The target was a DUF2513 domain-containing protein from Gammaproteobacteria: MVVNHDCLKCIISAFVSSDKAELSIQELVQEEEVKKYPIEELKFHLNRLSDERWIVSNRANNPYEMYDSTHPAWSVSNWRMSELASQYWEAVNRIAIWEEFKSKTAGESLKFSLELLKGYSKAWIEKKLNESEM

The starting design was a 65-residue minibinder: VNFDEIEDIGIELLGKDRPKEINLEIGRILLEKDGDQFTAFFSNPKDLPPDYDKIYEELKKIAEQ

The two are predicted to dock like this:
């Protein structure tokens, strides 16, 4: 399974739209735009976010983890966004070529995807500044 | 129900020298305490996310036994 940025964006949107500082896994997966994804896809994306420290908890390393070598379980904990997820949210809402971004970053790391988004945002700002000079 | 309420009942159960793993009607919960830090993990055959209200209700029934 590779990163689906539509799914990732929906998960991060749940944090952004909440008036709570932290969300439980139950609250995240019950959001209307999040719950349309299959549970295996949500497991993958939630754990990718925590592996890259885009979401963090004081009580667990991952939303869904092997607490021993044979027993997977859901963490009963609350999660918050880190600055990295906030940077992604800000950048993703400025991108004009979303379909190209998704195609180029499918299967790439979240770090690579964020650096690419920052490059797009910088290029867009520079274009707008050049238009003003003209 | 929020995490703090689950933590409170979980610490009470651990304080009674109970097994760390508890079978519930809705699944299995592992309760752990490392110093002052409480953690919990929930599993079930369908891999459904934790339902905090149901977990709390079942743990409370066990604590009353």
């Amino acid at each position: 399974m590779v990163v689906n940025h539509d799914c990732l964006k929906c998960i991060i949107s749940a944090f952004v739209s909440s008036d709570k500082a932290e969300l439980s896994i139950q609250e995240l997966v019950q959001e209307e735009e999040v719950k349309k994804y299959p549970i295996e896809e949500l497991k993958f994306h939630l754990n990718r976010l925590s592996d890259e420290r885009w979401i963090v908890s004081n009580r667990a390393n991952n939303p869904y983890e092997m607490y021993d070598s044979t027993h997977p379980a859901w963490s009963v904990s609350n999660w918050r966004m880190s600055e990295l997820a906030s940077q992604y949210w800000e950048a993703v809402n400025r991108i004009a070529i979303w379909e190209e971004f998704k195609s180029k970053t499918a299967g790439e790391s979240l770090k690579f995807s964020l650096e690419l988004l920052k490059g797009y945002s910088k290029a867009w700002i520079e274009k707008k500044l050049n238009e003003s000079e003209m | 129900v929020n995490f703090d309420e689950i933590e409170d009942i979980g610490i009470e159960l651990l304080g009674k020298d109970r097994p760390k793993e508890i079978n519930l009607e809705i699944g299995r919960i592992l309760l752990e305490k490392d110093g002052d830090q409480f953690t919990a993990f929930f599993s079930n055959p369908k891999d459904l996310p934790p339902d905090y209200d149901k977990i709390y209700e079942e743990l409370k029934k066990i604590a009353e036994q």

The site centred on the target's stretch from A73 to S77. The binder's third strand ran alongside it, with backbone hydrogen bonds joining binder A40 to target V76 and binder F42 to target W74. The binder's first helix lay against target R59 and V76, while the loop after its third strand reached target V29, I39, K43 and Y64.

All structures and outcomes here are a model's predictions, plausible but untested by experiment. Each candidate made several swaps in the template, the best binder so far, which was initially the starting design.

The first candidate was P19K+L48E+D51N. Binder P19 had no stable partner, L48 made a backbone hydrogen bond to target W74, and D51 grazed target Q26. Computed binding stayed about level, so the template was kept. K19 gained a hydrogen bond to target Y67, N51 still grazed Q26, and binder P50 came against target I25. E48 retained the bond to W74, as a backbone contact need not depend on the side chain.

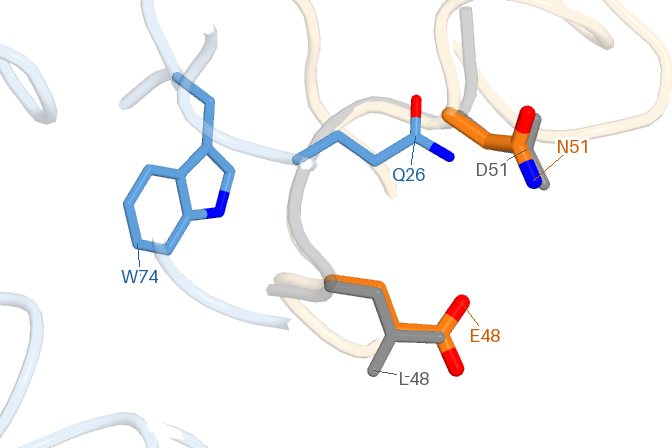
L48E and D51N near target Q26 and W74, with old side chains in gray, new ones in orange and target residues in blue. These views use one predicted model apiece and draw its polar contacts as dashes; the discussion ignores those that don't recur across predictions.

L30Y+L48E+Y52N combined the same swap at 48 with two others. Binder L30 had rested on target Y67, while Y52 had lain against target S24 and V76 and hydrogen-bonded to Q26 and S77. This candidate ranked far lower. It could not be placed reliably on the target, leaving no new contacts to explain the loss.

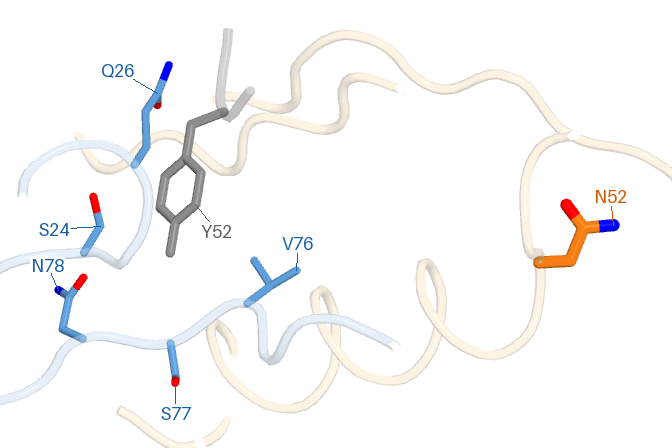
Y52N overlaid on the template's pose, near target S24, Q26, V76 and S77.

In R18E+K33R+Y52N, only the tyrosine among the replaced residues had made lasting contact with the target. Computed binding went down sharply, and the binder's position became uncertain. Losing the ring against target V76 may have mattered in this combination, but so may the charge reversal at binder position 18.

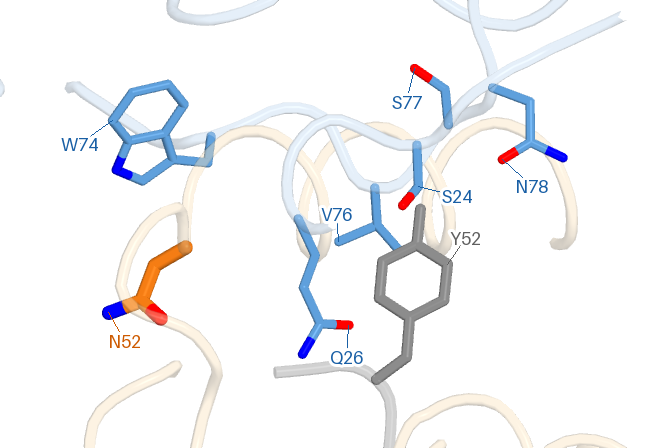
Y52N in the template's pose, among target S24, Q26, W74 and V76.

L30Y+L48E replaced the leucines that met target Y67 and W74, leaving binder Y52 intact. The pair ranked far below the template, with no dependable arrangement of the complex. Since L48E had been tolerated in the first candidate, suspicion fell on the bulkier Y30 in this setting.

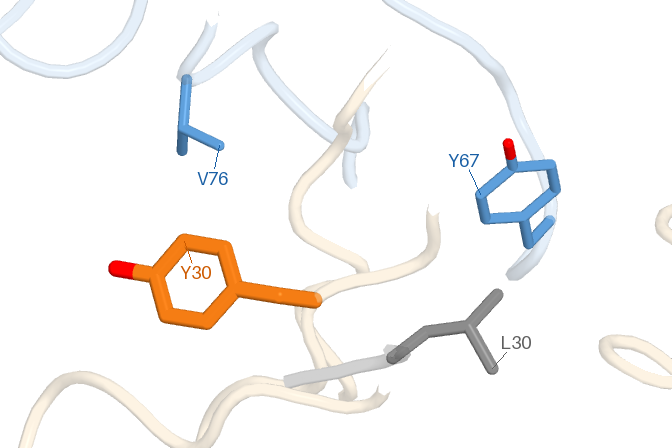
L30Y with target Y67 and V76.

Next came Q37L+P49I. Binder Q37 had hydrogen-bonded to the backbone of target N58, and P49 had nestled among target V29, I39 and W74. Computed binding dropped a long way, and no clear binding geometry emerged. A leucine side chain cannot hydrogen-bond, and isoleucine lacks the ring with which proline stiffens a loop, so either swap could have contributed.

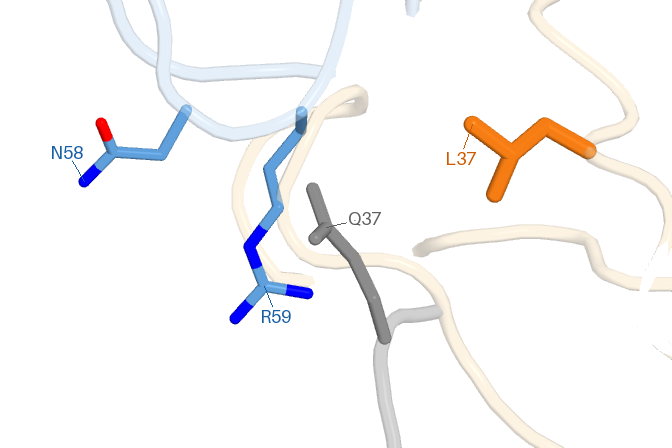
Q37L superimposed on the template's pose, beside target N58 and R59.

A40K+L48F changed the alanine that sat against target V76 in the strand pairing, along with the leucine bonded to target W74. The result ranked much lower, and its contacts were unresolved. A long, charged lysine plausibly fitted poorly where a methyl group had met a valine, although F48 could not be cleared.

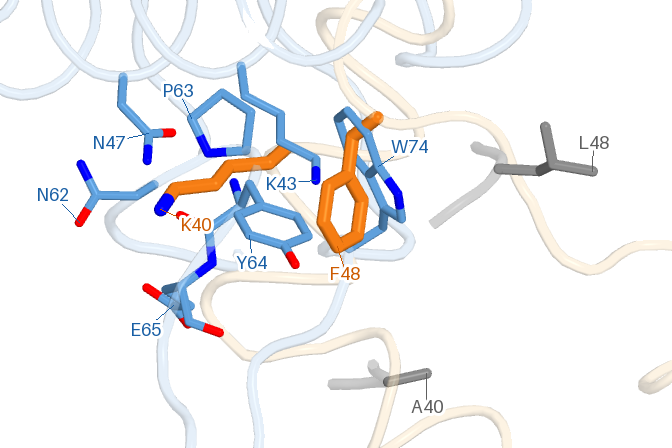
A40K and L48F drawn on the template's pose, with target K43, Y64, E65 and W74.

E7D+A40H+S43T altered that alanine again, plus binder E7, which formed a salt bridge with target R59, and binder S43, which touched target A73. Computed binding went far down, without a trustworthy pose. Crowding at position 40 would fit both the histidine and the lysine results, though the shorter aspartate might also have struggled to reach R59.

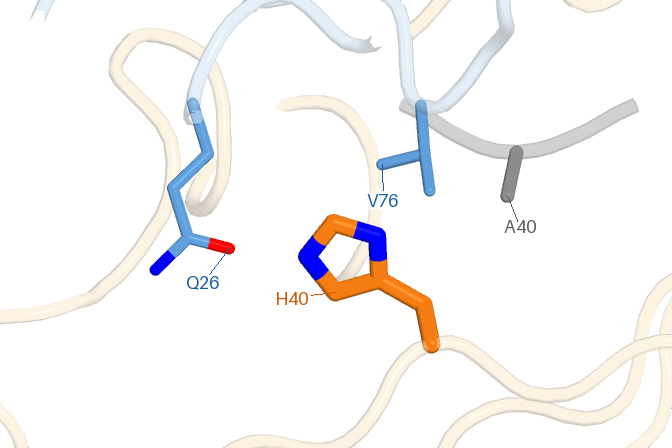
A40H placed in the template's pose, with target Q26 and V76.

P19K+L30Y replaced a proline with no settled contact and the leucine on target Y67. It ranked far lower, and the model was unsure where it sat. K19 had been tolerated earlier, which again suggested that Y30 was costly in these surroundings.

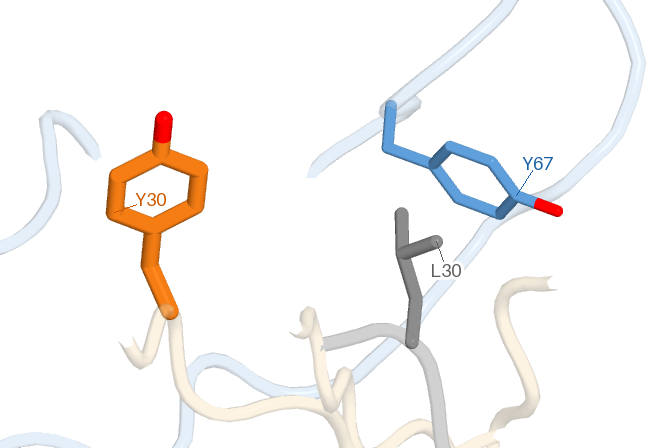
L30Y overlaid on the template's pose, next to target Y67.

L30Y+Y52N changed the binder's contacts with target Y67 on one hand and target S24 and V76 on the other. Computed binding fell steeply. With no reliable complex to inspect, the effects of the two swaps could not be separated.

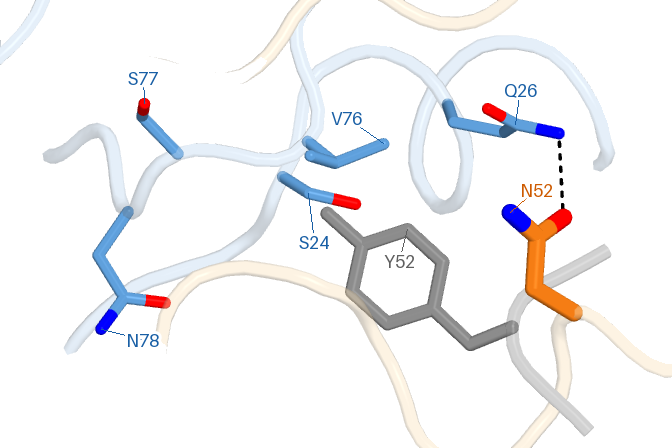
Y52N with target S24, Q26, V76, S77 and N78.

N2S+P19K+Y52N joined the removal of that same tyrosine to swaps at two positions lacking regular target partners. This candidate ranked higher and became the template. S2 made no steady contact, K19 brushed target Y67, and N52 lay against target Q26 while keeping the backbone hydrogen bond to it. These modest contacts did not explain the gain, but the tyrosine was evidently dispensable in some sequences.

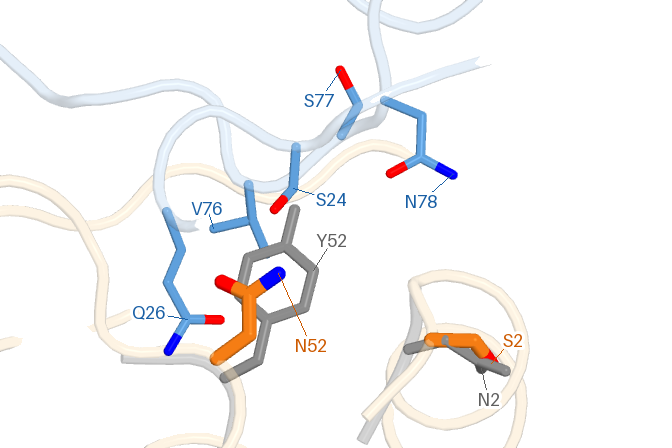
Y52N and N2S, with target S24, Q26, V76 and S77.

On the new template came F41V+P49L+N52L. Binder F41 had spread across target A60, E65, Y67 and A73 to S75, P49 had occupied its hydrophobic patch, and N52 had met target Q26. Computed binding went down heavily, and no pose was convincing. Valine probably could not cover the surface that the ring had covered, though the proline and asparagine were lost too.

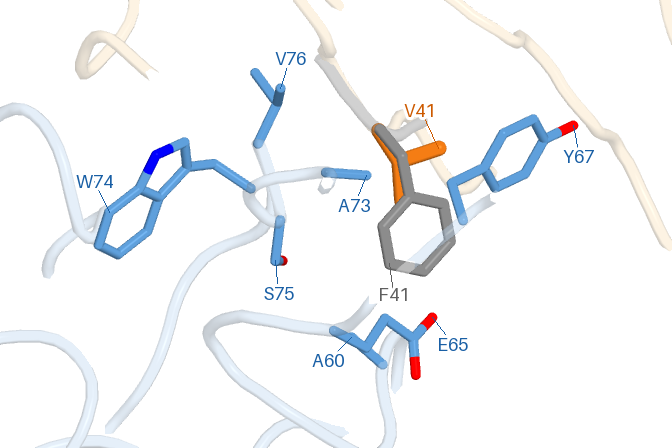
F41V among target A60, E65, Y67, A73, W74 and S75.

F3W+D51E+I55V kept each side chain's character while changing its size. Binder F3 had pressed on target R59, V76 and S77, D51 now hydrogen-bonded to target Q26, and I55 skimmed V76. The candidate ranked far lower and had no well-defined placement. Perhaps tryptophan was too large for its space, but no swap was tested alone.

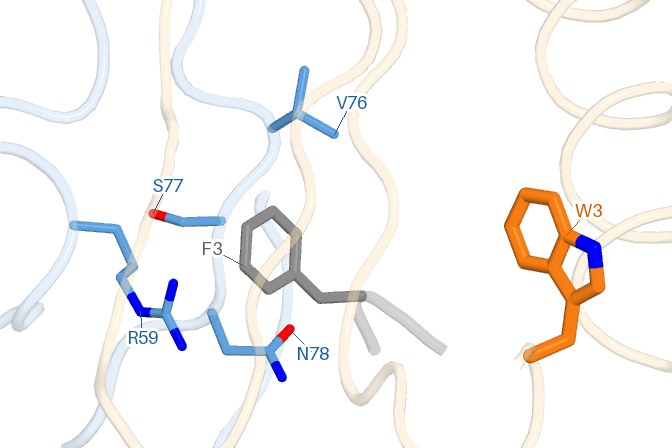
F3W superimposed on the template's pose, near target R59, V76, S77 and N78.

L48E+D51N revisited the loop residues bonded to target W74 and Q26. The ranking hardly moved, and the template stayed. E48 preserved the backbone bond, whereas N51 only brushed Q26, suggesting that the hydrogen bond from D51 contributed little.

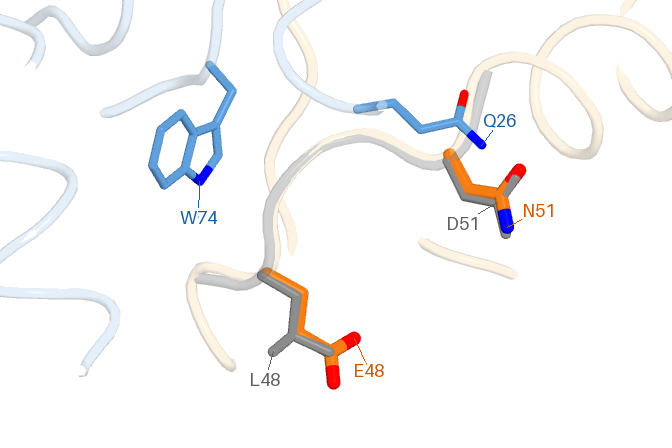
L48E and D51N beside target Q26 and W74.

L30Y+D51N swapped the leucine on target Y67 and the aspartate bonded to target Q26. Down went computed binding, by a wide margin, with no credible pose. D51N had just been tolerated, so Y30 seemed the likelier difficulty in this sequence.

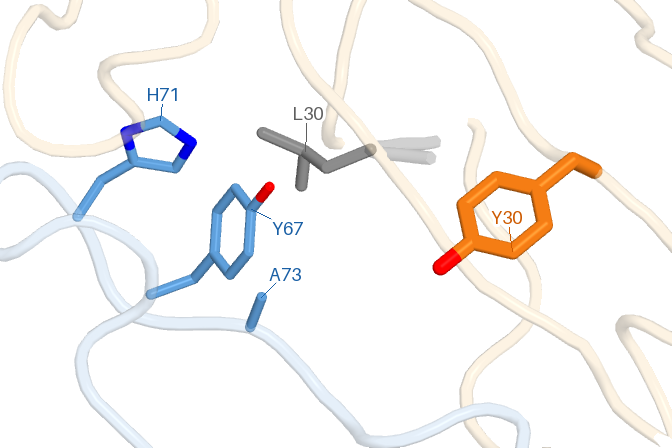
L30Y drawn on the template's pose, with target Y67, H71 and A73.

I11K+L30Y changed the same leucine together with a first-helix isoleucine that had no persistent target contact. Computed binding went up, and both swaps entered the template. Y30 lay against target H71 as well as Y67, a plausible benefit of a broad aromatic ring. K11 found no steady partner. It may have helped indirectly, but the contacts did not show why tyrosine suited this combination and none of the earlier ones.

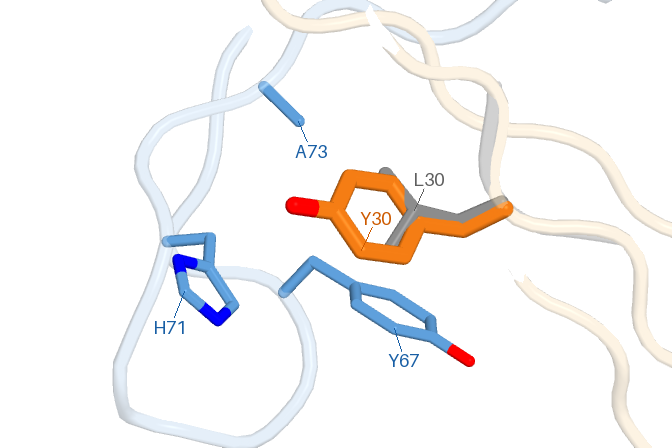
L30Y alongside target Y67, H71 and A73.

E7Y+F41S+D47Y involved the salt bridge to target R59 and the ring lying on target A60, E65, Y67 and S75. It also replaced binder D47, which sat near target E40, formed a salt bridge with target K43 and hydrogen-bonded to Y64 and W74. The candidate ranked far lower and was set aside. Y7 leaned on R59 and bonded to the backbone of target V76, S41 made only glancing contacts, and Y47 kept just the backbone bond to W74. Elsewhere, binder F3 and Y30 gained contacts while E32, P50 and D51 lost some. The new packing probably could not repay the loss of the salt bridges and the central ring.

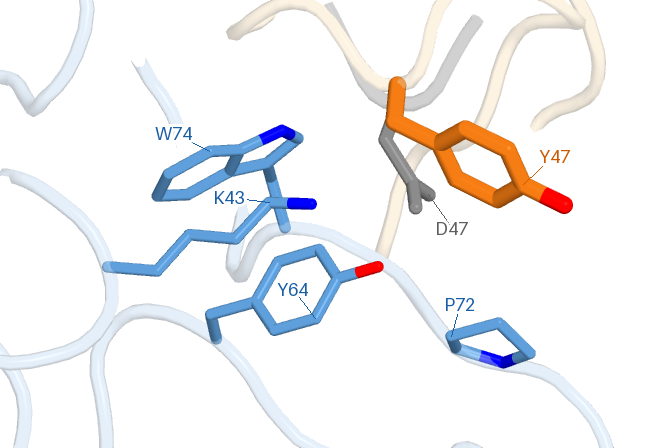
D47Y with target K43, Y64, P72 and W74.

The best design carried N2S+I11K+P19K+L30Y+Y52N and ranked far higher than the start, with a confidently predicted interface: VSFDEIEDIGKELLGKDRKKEINLEIGRIYLEKDGDQFTAFFSNPKDLPPDNDKIYEELKKIAEQ

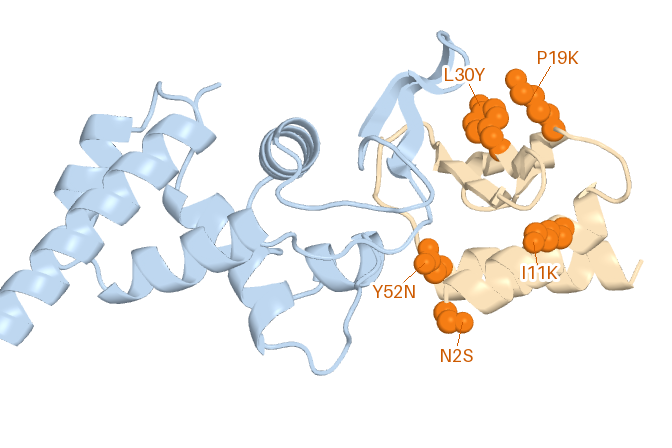
The whole final complex, with the target in pale blue, the binder in pale orange and side chains that differ from the start as orange spheres.

Overall, the predictions favored a binder strand paired with target W74 and V76, bearing a small side chain at 40 and a broad hydrophobic ring at 41. Around it, the best design kept F3 and I6 against target V76, P49 in the patch formed by target V29, I39 and W74, and acidic residues at 7 and 47 facing target R59 and K43. Binder positions 48 and 51 accepted glutamate and asparagine with little effect.

The favored additions were K19, which finally formed a salt bridge with target D68, Y30 on target Y67 and H71, and N52 by target Q26. They are best copied as a set with S2 and K11, since Y30 and N52 also appeared in much lower-ranked candidates. Although swaps always came in groups, the predictions argued against enlarging binder positions 3 or 40, shrinking 41, replacing the proline at 49, or giving up the salt bridges at 7 and 47.